# Antibody Fv design against a Marispirochaeta DUF4440 domain-containing protein

Target sequence: MTDTNGISKKELIAREELLLNKGIRNDREQINRIVEENCIEIDEHGRKAYSSKAGLEKLDGVFYISDTASEMIMLSEDTALLLYEAVKTKNNSRTKANCSSIWKSTNGEWKVIFHQRTNLRE

Starting Fv: VH: EVQLQQSGPELVKPGASVKMSCKASGYTSSNYYSHWVKQKPGQGLEWIGFISSNGIYSKYNEKFKGKATLTSDKSSSTAYMELSSLTSKDSAVYYCARTEVGRKPKEYWGQGTTLTVSS VL: DVLMTQTPLSLPVSLGDQASISCRSSQSLVNSNGKNLLEWYLQKPGQSPKLLIYKGSERFSGVPDRFSGSGSGTDFTLKISRVEAEDLGVYYCFQILFSSRTFGGGTKLEIK

This is the structural model for those sequences.
Amino acid sequence: MTDTNGISKKELIAREELLLNKGIRNDREQINRIVEENCIEIDEHGRKAYSSKAGLEKLDGVFYISDTASEMIMLSEDTALLLYEAVKTKNNSRTKANCSSIWKSTNGEWKVIFHQRTNLRE
Amino acid sequence: EVQLQQSGPELVKPGASVKMSCKASGYTSSNYYSHWVKQKPGQGLEWIGFISSNGIYSKYNEKFKGKATLTSDKSSSTAYMELSSLTSKDSAVYYCARTEVGRKPKEYWGQGTTLTVSS
Amino acid sequence: DVLMTQTPLSLPVSLGDQASISCRSSQSLVNSNGKNLLEWYLQKPGQSPKLLIYKGSERFSGVPDRFSGSGSGTDFTLKISRVEAEDLGVYYCFQILFSSRTFGGGTKLEIK
Repeated sequence: MTDTNGISKKELIAREELLLNKGIRNDREQINRIVEENCIEIDEHGRKAYSSKAGLEKLDGVFYISDTASEMIMLSEDTALLLYEAVKTKNNSRTKANCSSIWKSTNGEWKVIFHQRTNLRE
Repeated sequence: EVQLQQSGPELVKPGASVKMSCKASGYTSSNYYSHWVKQKPGQGLEWIGFISSNGIYSKYNEKFKGKATLTSDKSSSTAYMELSSLTSKDSAVYYCARTEVGRKPKEYWGQGTTLTVSS
Repeated sequence: DVLMTQTPLSLPVSLGDQASISCRSSQSLVNSNGKNLLEWYLQKPGQSPKLLIYKGSERFSGVPDRFSGSGSGTDFTLKISRVEAEDLGVYYCFQILFSSRTFGGGTKLEIK
């Protein structure tokens, strides 16, 4: 009764985790399969960027997505809001952030169209 | 095991409203759509509409706009349908069905609720 | 308004026969991904409907391989290669491409 090109929370988190892989982020062909051409990113400093020709921001540290602090909200049959906690580890320091992303299915492929990260004060 | 339990039979008078429910047990998904389907005695199926588990997104068959109102209570895993301004044409069995968000379809059906509208 | 026309209305068979049910849509059911958004359901007597086929030809979990869906665009066919007693009931096609989802009128599969 619904289009089966939908995506589960676990599948969407797995796609989000691909963006945290340095090898994949440096592979333009793989990134283009995951990131929509005009994806909007808002970094932890509130700076807005478009991913079209600027590319993705380079990762600074090792990132993990907390599965227990994640939520997926279907906005429509082809659009999902993903809310999650990310943990960054660098030089024995841990930083937590609340993240939001919007994913849209286009031609059967789920790509991120919006991502925002907000650091937690802990 | 997932089970959808619909509310019991309803006998109502013309002009009244009725609200029926569809509750899931054994269910763990937080992202699903609840569908409602009408079947008059000895007749075919009519799709009424669906609502997302969080209640934010819904679609209605044009035929049922103004007749049916769908709501969803995610915390109790219960979907509701209210039918207004009842006439004898609304007498039917009403099924709920639930579809999960995912790559392969997962679809579950309730047992149906019989509505009788009589003078 | 998408009109879904099923033929025949009634299909008498003997057990072991092949059965073929037609569904015609007034508009193409192909989405932007090239997929046919057409489903087949079986409603057995006294039961709720159950999904058999999705995307025109994909079998739902647990559906025997004697059920096959074919067709594209506006013309679709459900075939049962060897009818068993458990296959008896009313078959419906159902389109999910347009906002007002539409069932066909049904085809009753019954014993001669």

The site on the Marispirochaeta DUF4440 domain-containing protein includes its N-terminal tail (Met1 to Ser8) and the helical residues Lys9 and Glu11. It also takes in a largely hydrophobic strand (Glu71 to Ser76), the following Glu77, and a loop at Asn107 and Gly108.

Binder residues are marked HC for the heavy chain or LC for the light chain, and are numbered sequentially along each chain. All structures here are computed, so every effect on binding is a prediction and not a measurement. Each candidate is compared with the parent sequence, meaning the best design up to that point.

## The CDR3 and CDR1 loops

HC V101L + R103S leaves predicted binding about the same. These mutations enlarge a hydrophobic side chain in CDR-H3 and remove a nearby positive charge. The model cannot place either the starting Fv or this candidate reliably on the target, so there are no contacts to compare, and the parent sequence stays.

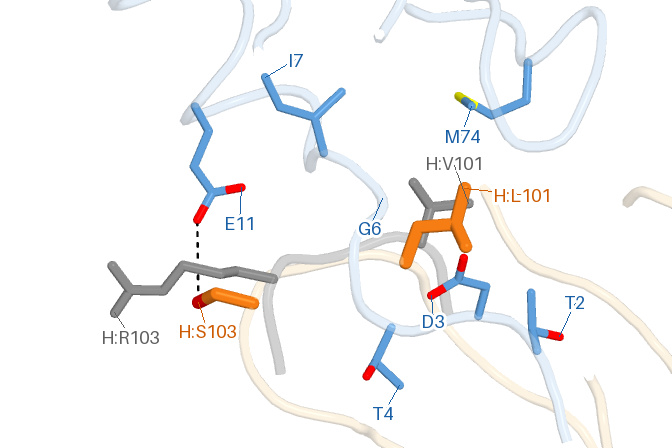
HC V101L + R103S with target Thr2, Asp3, Ile7, Glu11 and Met74, showing old side chains in gray, new ones in orange and target residues in blue. The close-ups each come from a single predicted structure, whose polar contacts are dashed; the description keeps to bonds found in a majority of the models.

With HC P105E + LC N33L, the Fv is less likely to bind, by the model. A rigid proline in CDR-H3 becomes a flexible acidic residue, while a polar amide in CDR-L1 becomes hydrophobic. The binding geometry remains uncertain, so contacts cannot explain the decline. Neither mutation is kept.

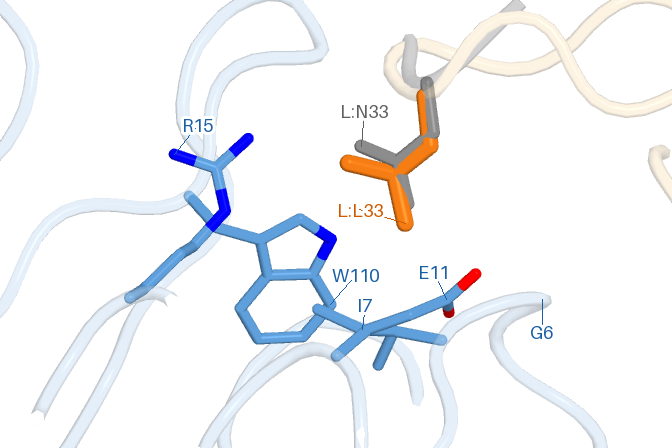
LC N33L with target Gly6, Ile7, Glu11, Arg15 and Trp110, the parent binder overlaid on the candidate's pose.

LC I96N is level with the parent sequence by the score. It replaces a branched hydrocarbon in CDR-L3 with a similarly sized amide that can form hydrogen bonds. No partner for that amide can be identified while the Fv lacks a settled position, and the candidate is set aside.

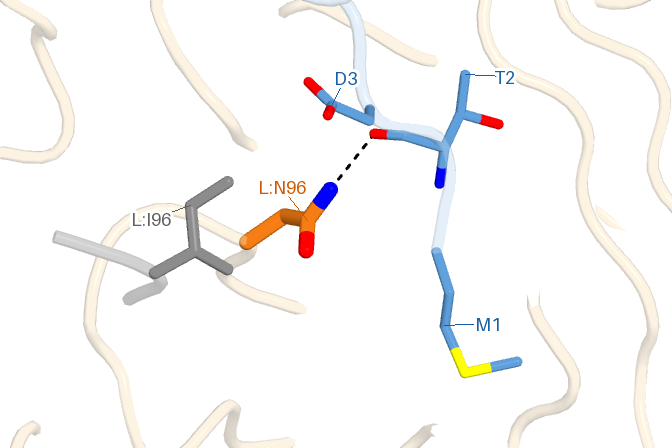
LC I96N with target Met1, Thr2 and Asp3.

HC N31D makes no appreciable difference to the modelled interaction. Aspartate keeps roughly the shape of asparagine and adds a negative charge to CDR-H1. There is still no dependable placement to interpret, and the starting Fv remains the parent sequence.

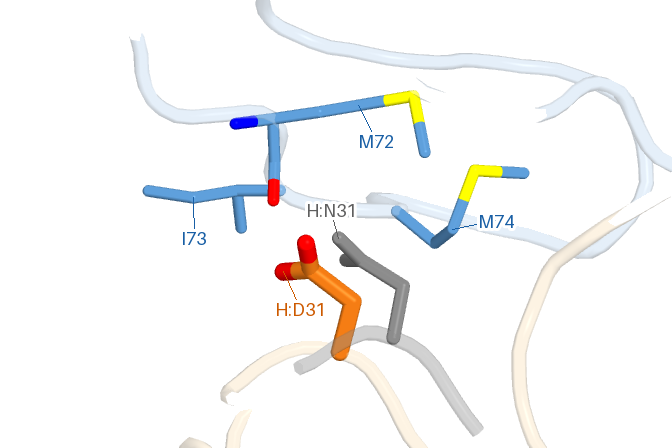
HC N31D with target Met72, Ile73 and Met74.

## CDR-H2 and the target strand

HC I56Y + Y57L is predicted to bind more tightly. Where the parent had no defined binding geometry, this candidate has one: HC Tyr56 rests against target Ile73, and HC Leu57 lies against target Ser76.

A tyrosine ring offers a broad face to an exposed isoleucine, and the smaller leucine may fit more easily further along the strand. The mutations arrive together, however, so neither can be credited alone. Both are carried forward.

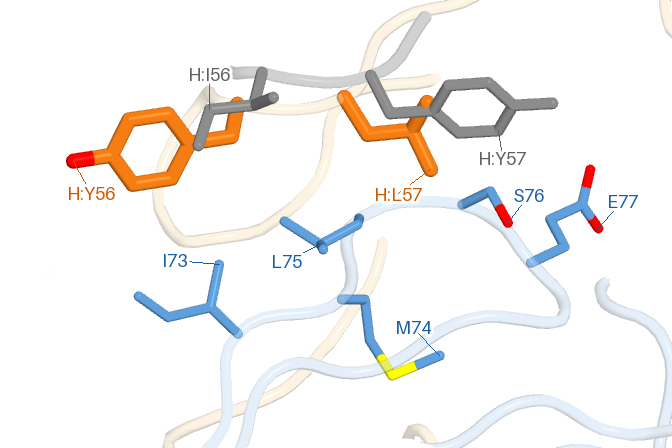
HC I56Y + Y57L with target residues Ile73 through Glu77.

## The light chain, the N-terminal tail and Asn107

LC N31M is predicted to destabilize the complex. In the parent, LC Asn31 of CDR-L1 only grazes target Asp3 and Asn5. With methionine there, the model no longer settles on a placement for the Fv. A longer, nonpolar side chain may be a poor match for this polar stretch of the tail, although such faint contacts are thin evidence. LC Asn31 stays.

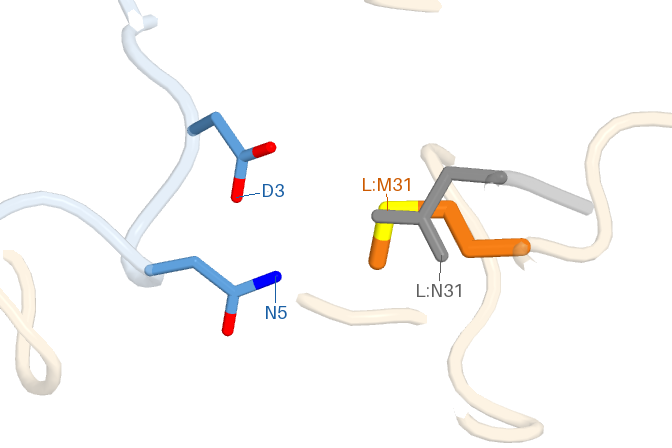
LC N31M with target Asp3 and Asn5, the candidate overlaid on the parent's pose.

LC I96N comes up again, now alongside the CDR-H2 mutations, and the modelled interaction gets much stronger. LC Ile96 lay against target Met1 and Thr2, whereas asparagine forms a hydrogen bond to the backbone of Thr2. A tail has backbone groups that no helix or sheet satisfies, which plausibly makes an amide a good partner.

The surrounding contacts rearrange too. HC Val37 now meets target Met1, while target Asp3 gains a contact with HC Tyr33 and a hydrogen bond from the backbone of HC Gly102. Hydrogen bonds from HC His35 and HC Thr99 to target Thr2 disappear, as does one from LC Asn33 to the backbone of target Asn107.

The same mutation was neutral in the starting Fv, so its value depends on the CDR-H2 changes, perhaps because they establish an orientation in which the amide can reach the tail. LC I96N joins the parent sequence.

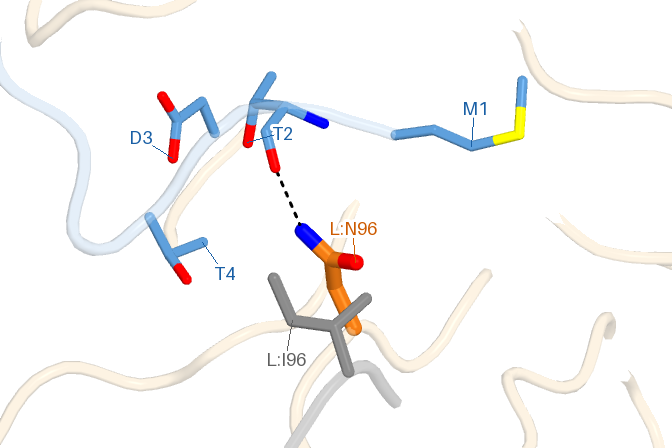
LC I96N with target Met1, Thr2, Asp3 and Thr4.

The LC S32A candidate is inferior by the score. LC Ser32 in CDR-L1 only brushed target Asn107, and alanine, lacking the hydroxyl, sits more fully against it. Elsewhere, HC Val101 leaves target Met74 for Asp3, Gly6 and Ile7, and target Asp3 loses both its contact with HC Tyr33 and its hydrogen bond to HC Gly102. Those losses may outweigh the local gain. Serine is retained.

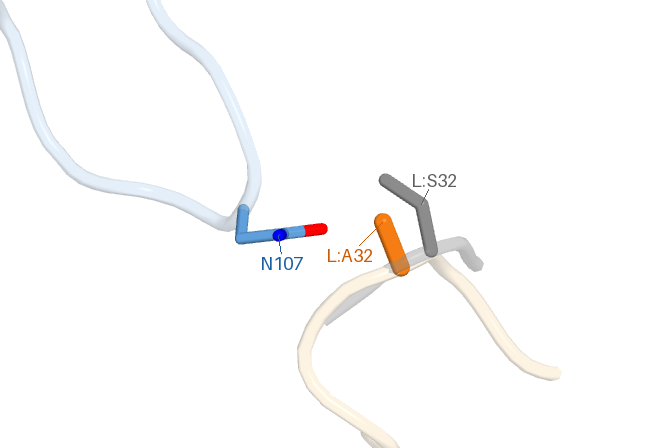
LC S32A with target Asn107.

## The heavy chain around Met74 and Glu77

HC F50Y + Y56R is predicted to bind far more weakly. HC Phe50 in CDR-H2 lay against target Glu77, and tyrosine keeps that contact while adding a hydrogen bond. HC Arg56 still touches target Ile73, but puts a flexible, charged side chain where an aromatic ring was.

Further away, HC Leu57 loses target Glu77, HC Val101 moves from target Met74 to Gly6 and Ile7, and the hydrogen bond between HC Gly102 and target Asp3 breaks. The new bond apparently cannot make up for a poorer overall fit. Either mutation could be responsible, and both are dropped.

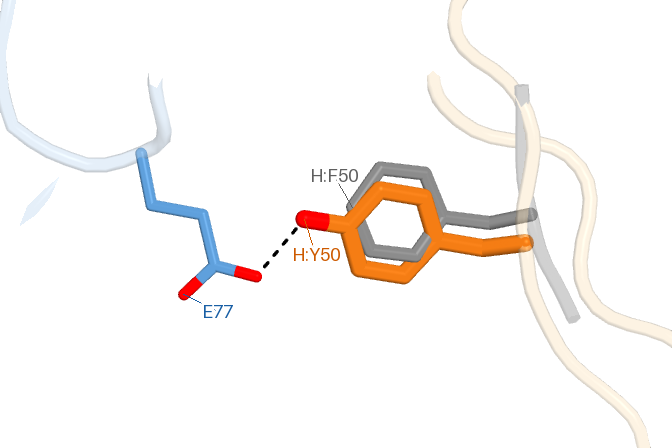
HC F50Y with target Glu77.

HC V101L, this time alone, is predicted to stabilize the complex. Valine at this CDR-H3 position contacted target Met74. Leucine holds on to Met74 and also reaches target Asp3, so its extra length seems to let it span the strand and the tail.

The earlier neutral candidate containing this mutation also carried HC R103S and had a different parent, so either difference could have hidden the benefit. HC Leu101 is carried forward.

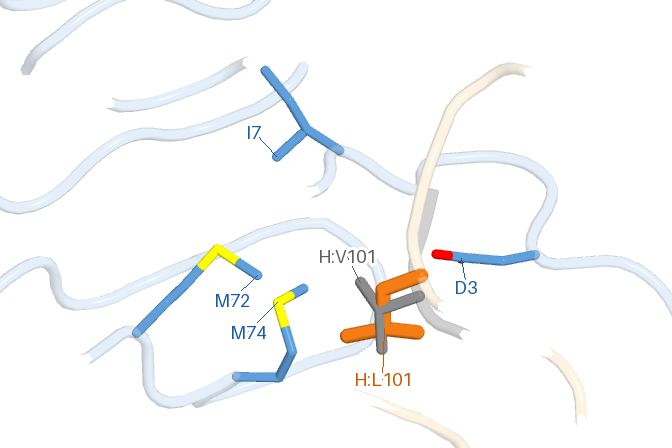
HC V101L with target Asp3, Ile7, Met72 and Met74.

At the next position, HC G102Y makes the Fv much less likely to bind, by the model. Glycine lay just within reach of target Asp3, Gly6, Ile7, Ser8 and Glu11. Tyrosine keeps only a glancing contact with Glu11, and neighbouring HC Leu101 loses target Met74. The loop probably relies on glycine's small size or backbone freedom to sit close to the target. The parent sequence is unchanged.

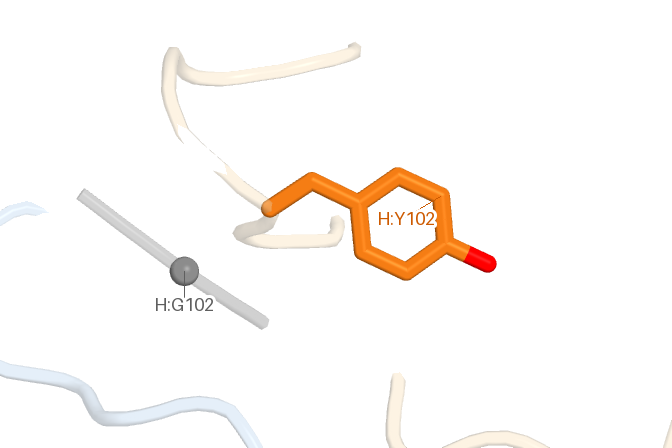
HC G102Y, with the parent binder overlaid on the candidate's pose and no target residue near enough to draw.

With HC F50N, the modelled interaction gets much weaker. The phenylalanine ring lay against target Glu77, but the smaller asparagine finds no consistent partner. Contacts are also lost between HC Tyr56 and target Ile73, HC Leu57 and target Glu77, and LC Leu37 and target Thr4.

In exchange, HC Lys59 forms a salt bridge with target Glu77, HC Trp47 meets target Met1, and HC Leu101 meets target Gly6. That these gains do not compensate suggests the ring helps seat CDR-H2 along the strand. HC Phe50 stays.

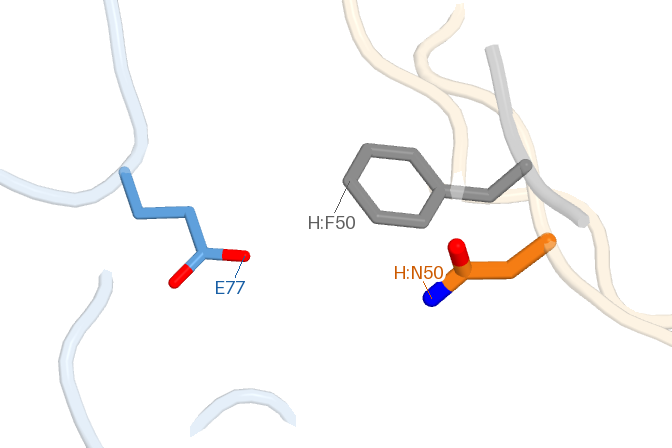
HC F50N with target Glu77.

## The framework and CDR-H3 around Thr2

LC Y54T is predicted to bind about as tightly as the parent sequence. The framework tyrosine rested against target Thr2, which the shorter threonine scarcely reaches. This contact therefore seems to contribute little, possibly because other residues also hold Thr2. The mutation is not adopted.

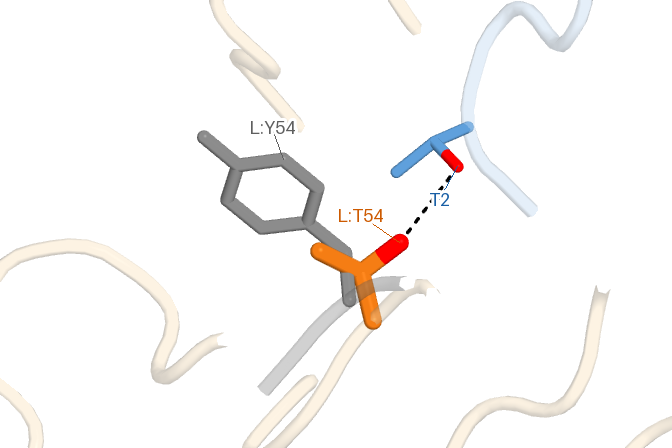
LC Y54T with target Thr2.

HC K104N + P105V is far inferior by the score. HC Lys104 had no persistent target contact, and asparagine only skims target Thr4 and Asn5. HC Pro105 sat against target Thr2, while valine makes no lasting contact.

The Fv shifts on the target. HC His35 and HC Val37 lose target Met1, and HC Leu101 loses target Asp3. New hydrogen bonds link the backbones of HC Leu101 and target Ile7, LC Asn31 and target Asn5, and the LC Ser32 backbone and target Asp3. Proline may hold CDR-H3 in a shape that accommodates the start of the tail, but its effect cannot be separated from that of the lysine. Both mutations are discarded.

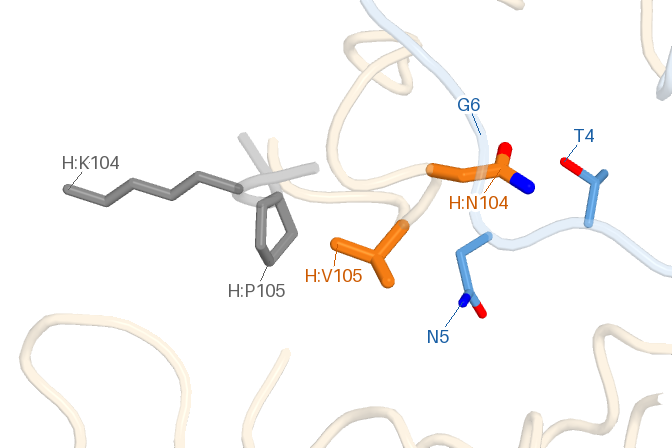
HC K104N + P105V with target Thr4, Asn5 and Gly6, the parent binder overlaid on the candidate's pose.

## The two ends of the strand

LC R101W is predicted to destabilize the complex severely. LC Arg101 in CDR-L3 formed a salt bridge with target Glu77, and with tryptophan the Fv has no reliable placement. A bulky, neutral ring cannot replace that charge pairing, so lost attraction, crowding or both are plausible causes. Arginine is retained.

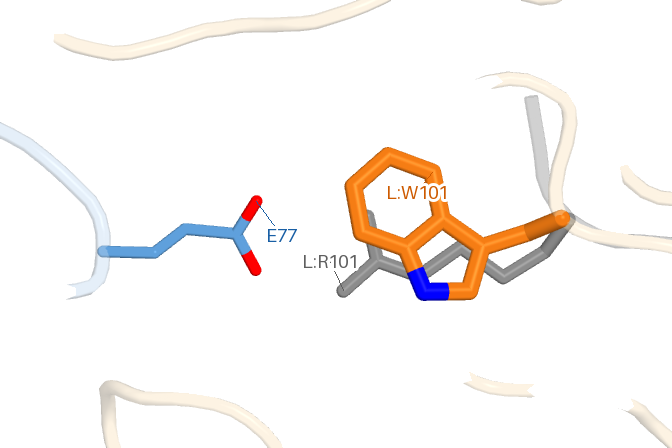
LC R101W with target Glu77, the candidate overlaid on the parent's pose.

The HC N31F + G102E candidate is much less likely to bind, by the model. HC Asn31 lay against target Met72 and hydrogen-bonded to its backbone, while HC Gly102 skirted the tail and target Glu11. After the mutations, the binding geometry is too uncertain to assign contacts.

Phenylalanine cannot make the side-chain hydrogen bond, and glutamate brings bulk and negative charge near target Asp3 and Glu11. Either could account for the result, and neither is kept.

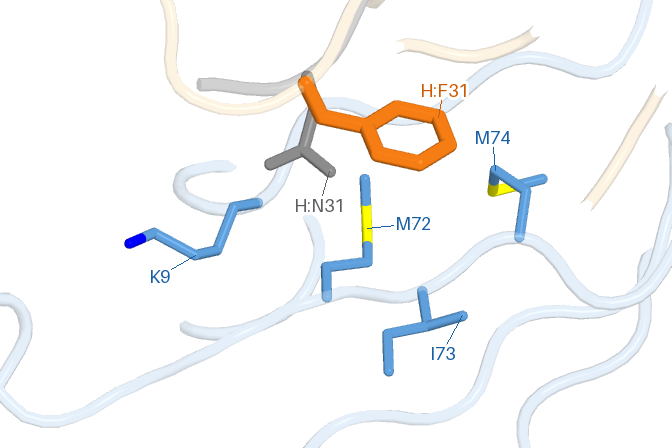
HC N31F with target Lys9, Met72, Ile73 and Met74, the candidate overlaid on the parent's pose.

## The whole interface

The best design carries HC I56Y + Y57L + V101L and LC I96N. It is far superior to the starting Fv by the score, though confidence in its predicted interface is only moderate.

Final Fv: VH: EVQLQQSGPELVKPGASVKMSCKASGYTSSNYYSHWVKQKPGQGLEWIGFISSNGYLSKYNEKFKGKATLTSDKSSSTAYMELSSLTSKDSAVYYCARTELGRKPKEYWGQGTTLTVSS VL: DVLMTQTPLSLPVSLGDQASISCRSSQSLVNSNGKNLLEWYLQKPGQSPKLLIYKGSERFSGVPDRFSGSGSGTDFTLKISRVEAEDLGVYYCFQNLFSSRTFGGGTKLEIK

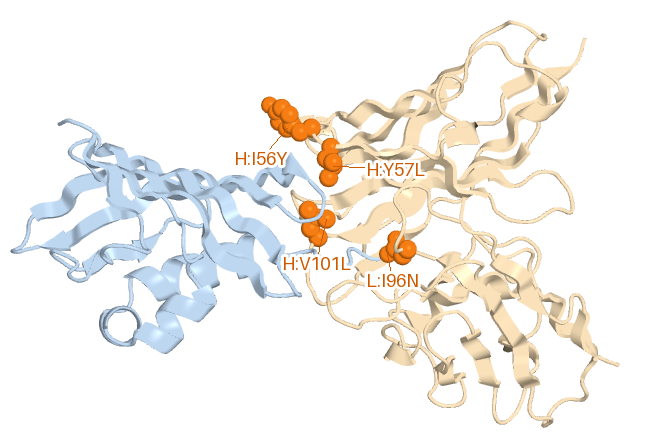
The whole final complex, with the target in pale blue, the binder in pale orange and side chains that differ from the start as orange spheres.

At the target's tail, the predictions favor hydrophobic enclosure combined with polar partners for the backbone. HC His35, HC Val37, HC Trp109 and LC Phe94 surround target Met1, while HC Glu107, LC Glu39 and LC Tyr41 hydrogen-bond to its backbone, although none of these binder positions was varied. The direct evidence is for an amide at LC 96, which bonds to the backbone of target Thr2 once the CDR-H2 mutations are present. The ring at LC 54 appears dispensable.

Along the strand, they favor tyrosine at HC 56 against target Ile73, together with leucine at HC 57 against target Met74, Ser76 and Glu77. Leucine at HC 101 links target Met74 to Asp3, and the amide of HC Asn31 meets the backbone of target Met72. Target Glu77 is best served by phenylalanine at HC 50 and arginine at LC 101, while HC Arg103 pairs with target Glu11.

The predictions disfavor bulk at HC 102, a small polar residue at HC 50, a neutral aromatic at LC 101, and the nonpolar replacements tried at LC 31 and LC 32. They also support keeping HC Pro105, though it was changed only in paired mutations. Above all, they favor holding the tail and the strand together, and an added hydrogen bond or salt bridge does not pay when that arrangement is disturbed.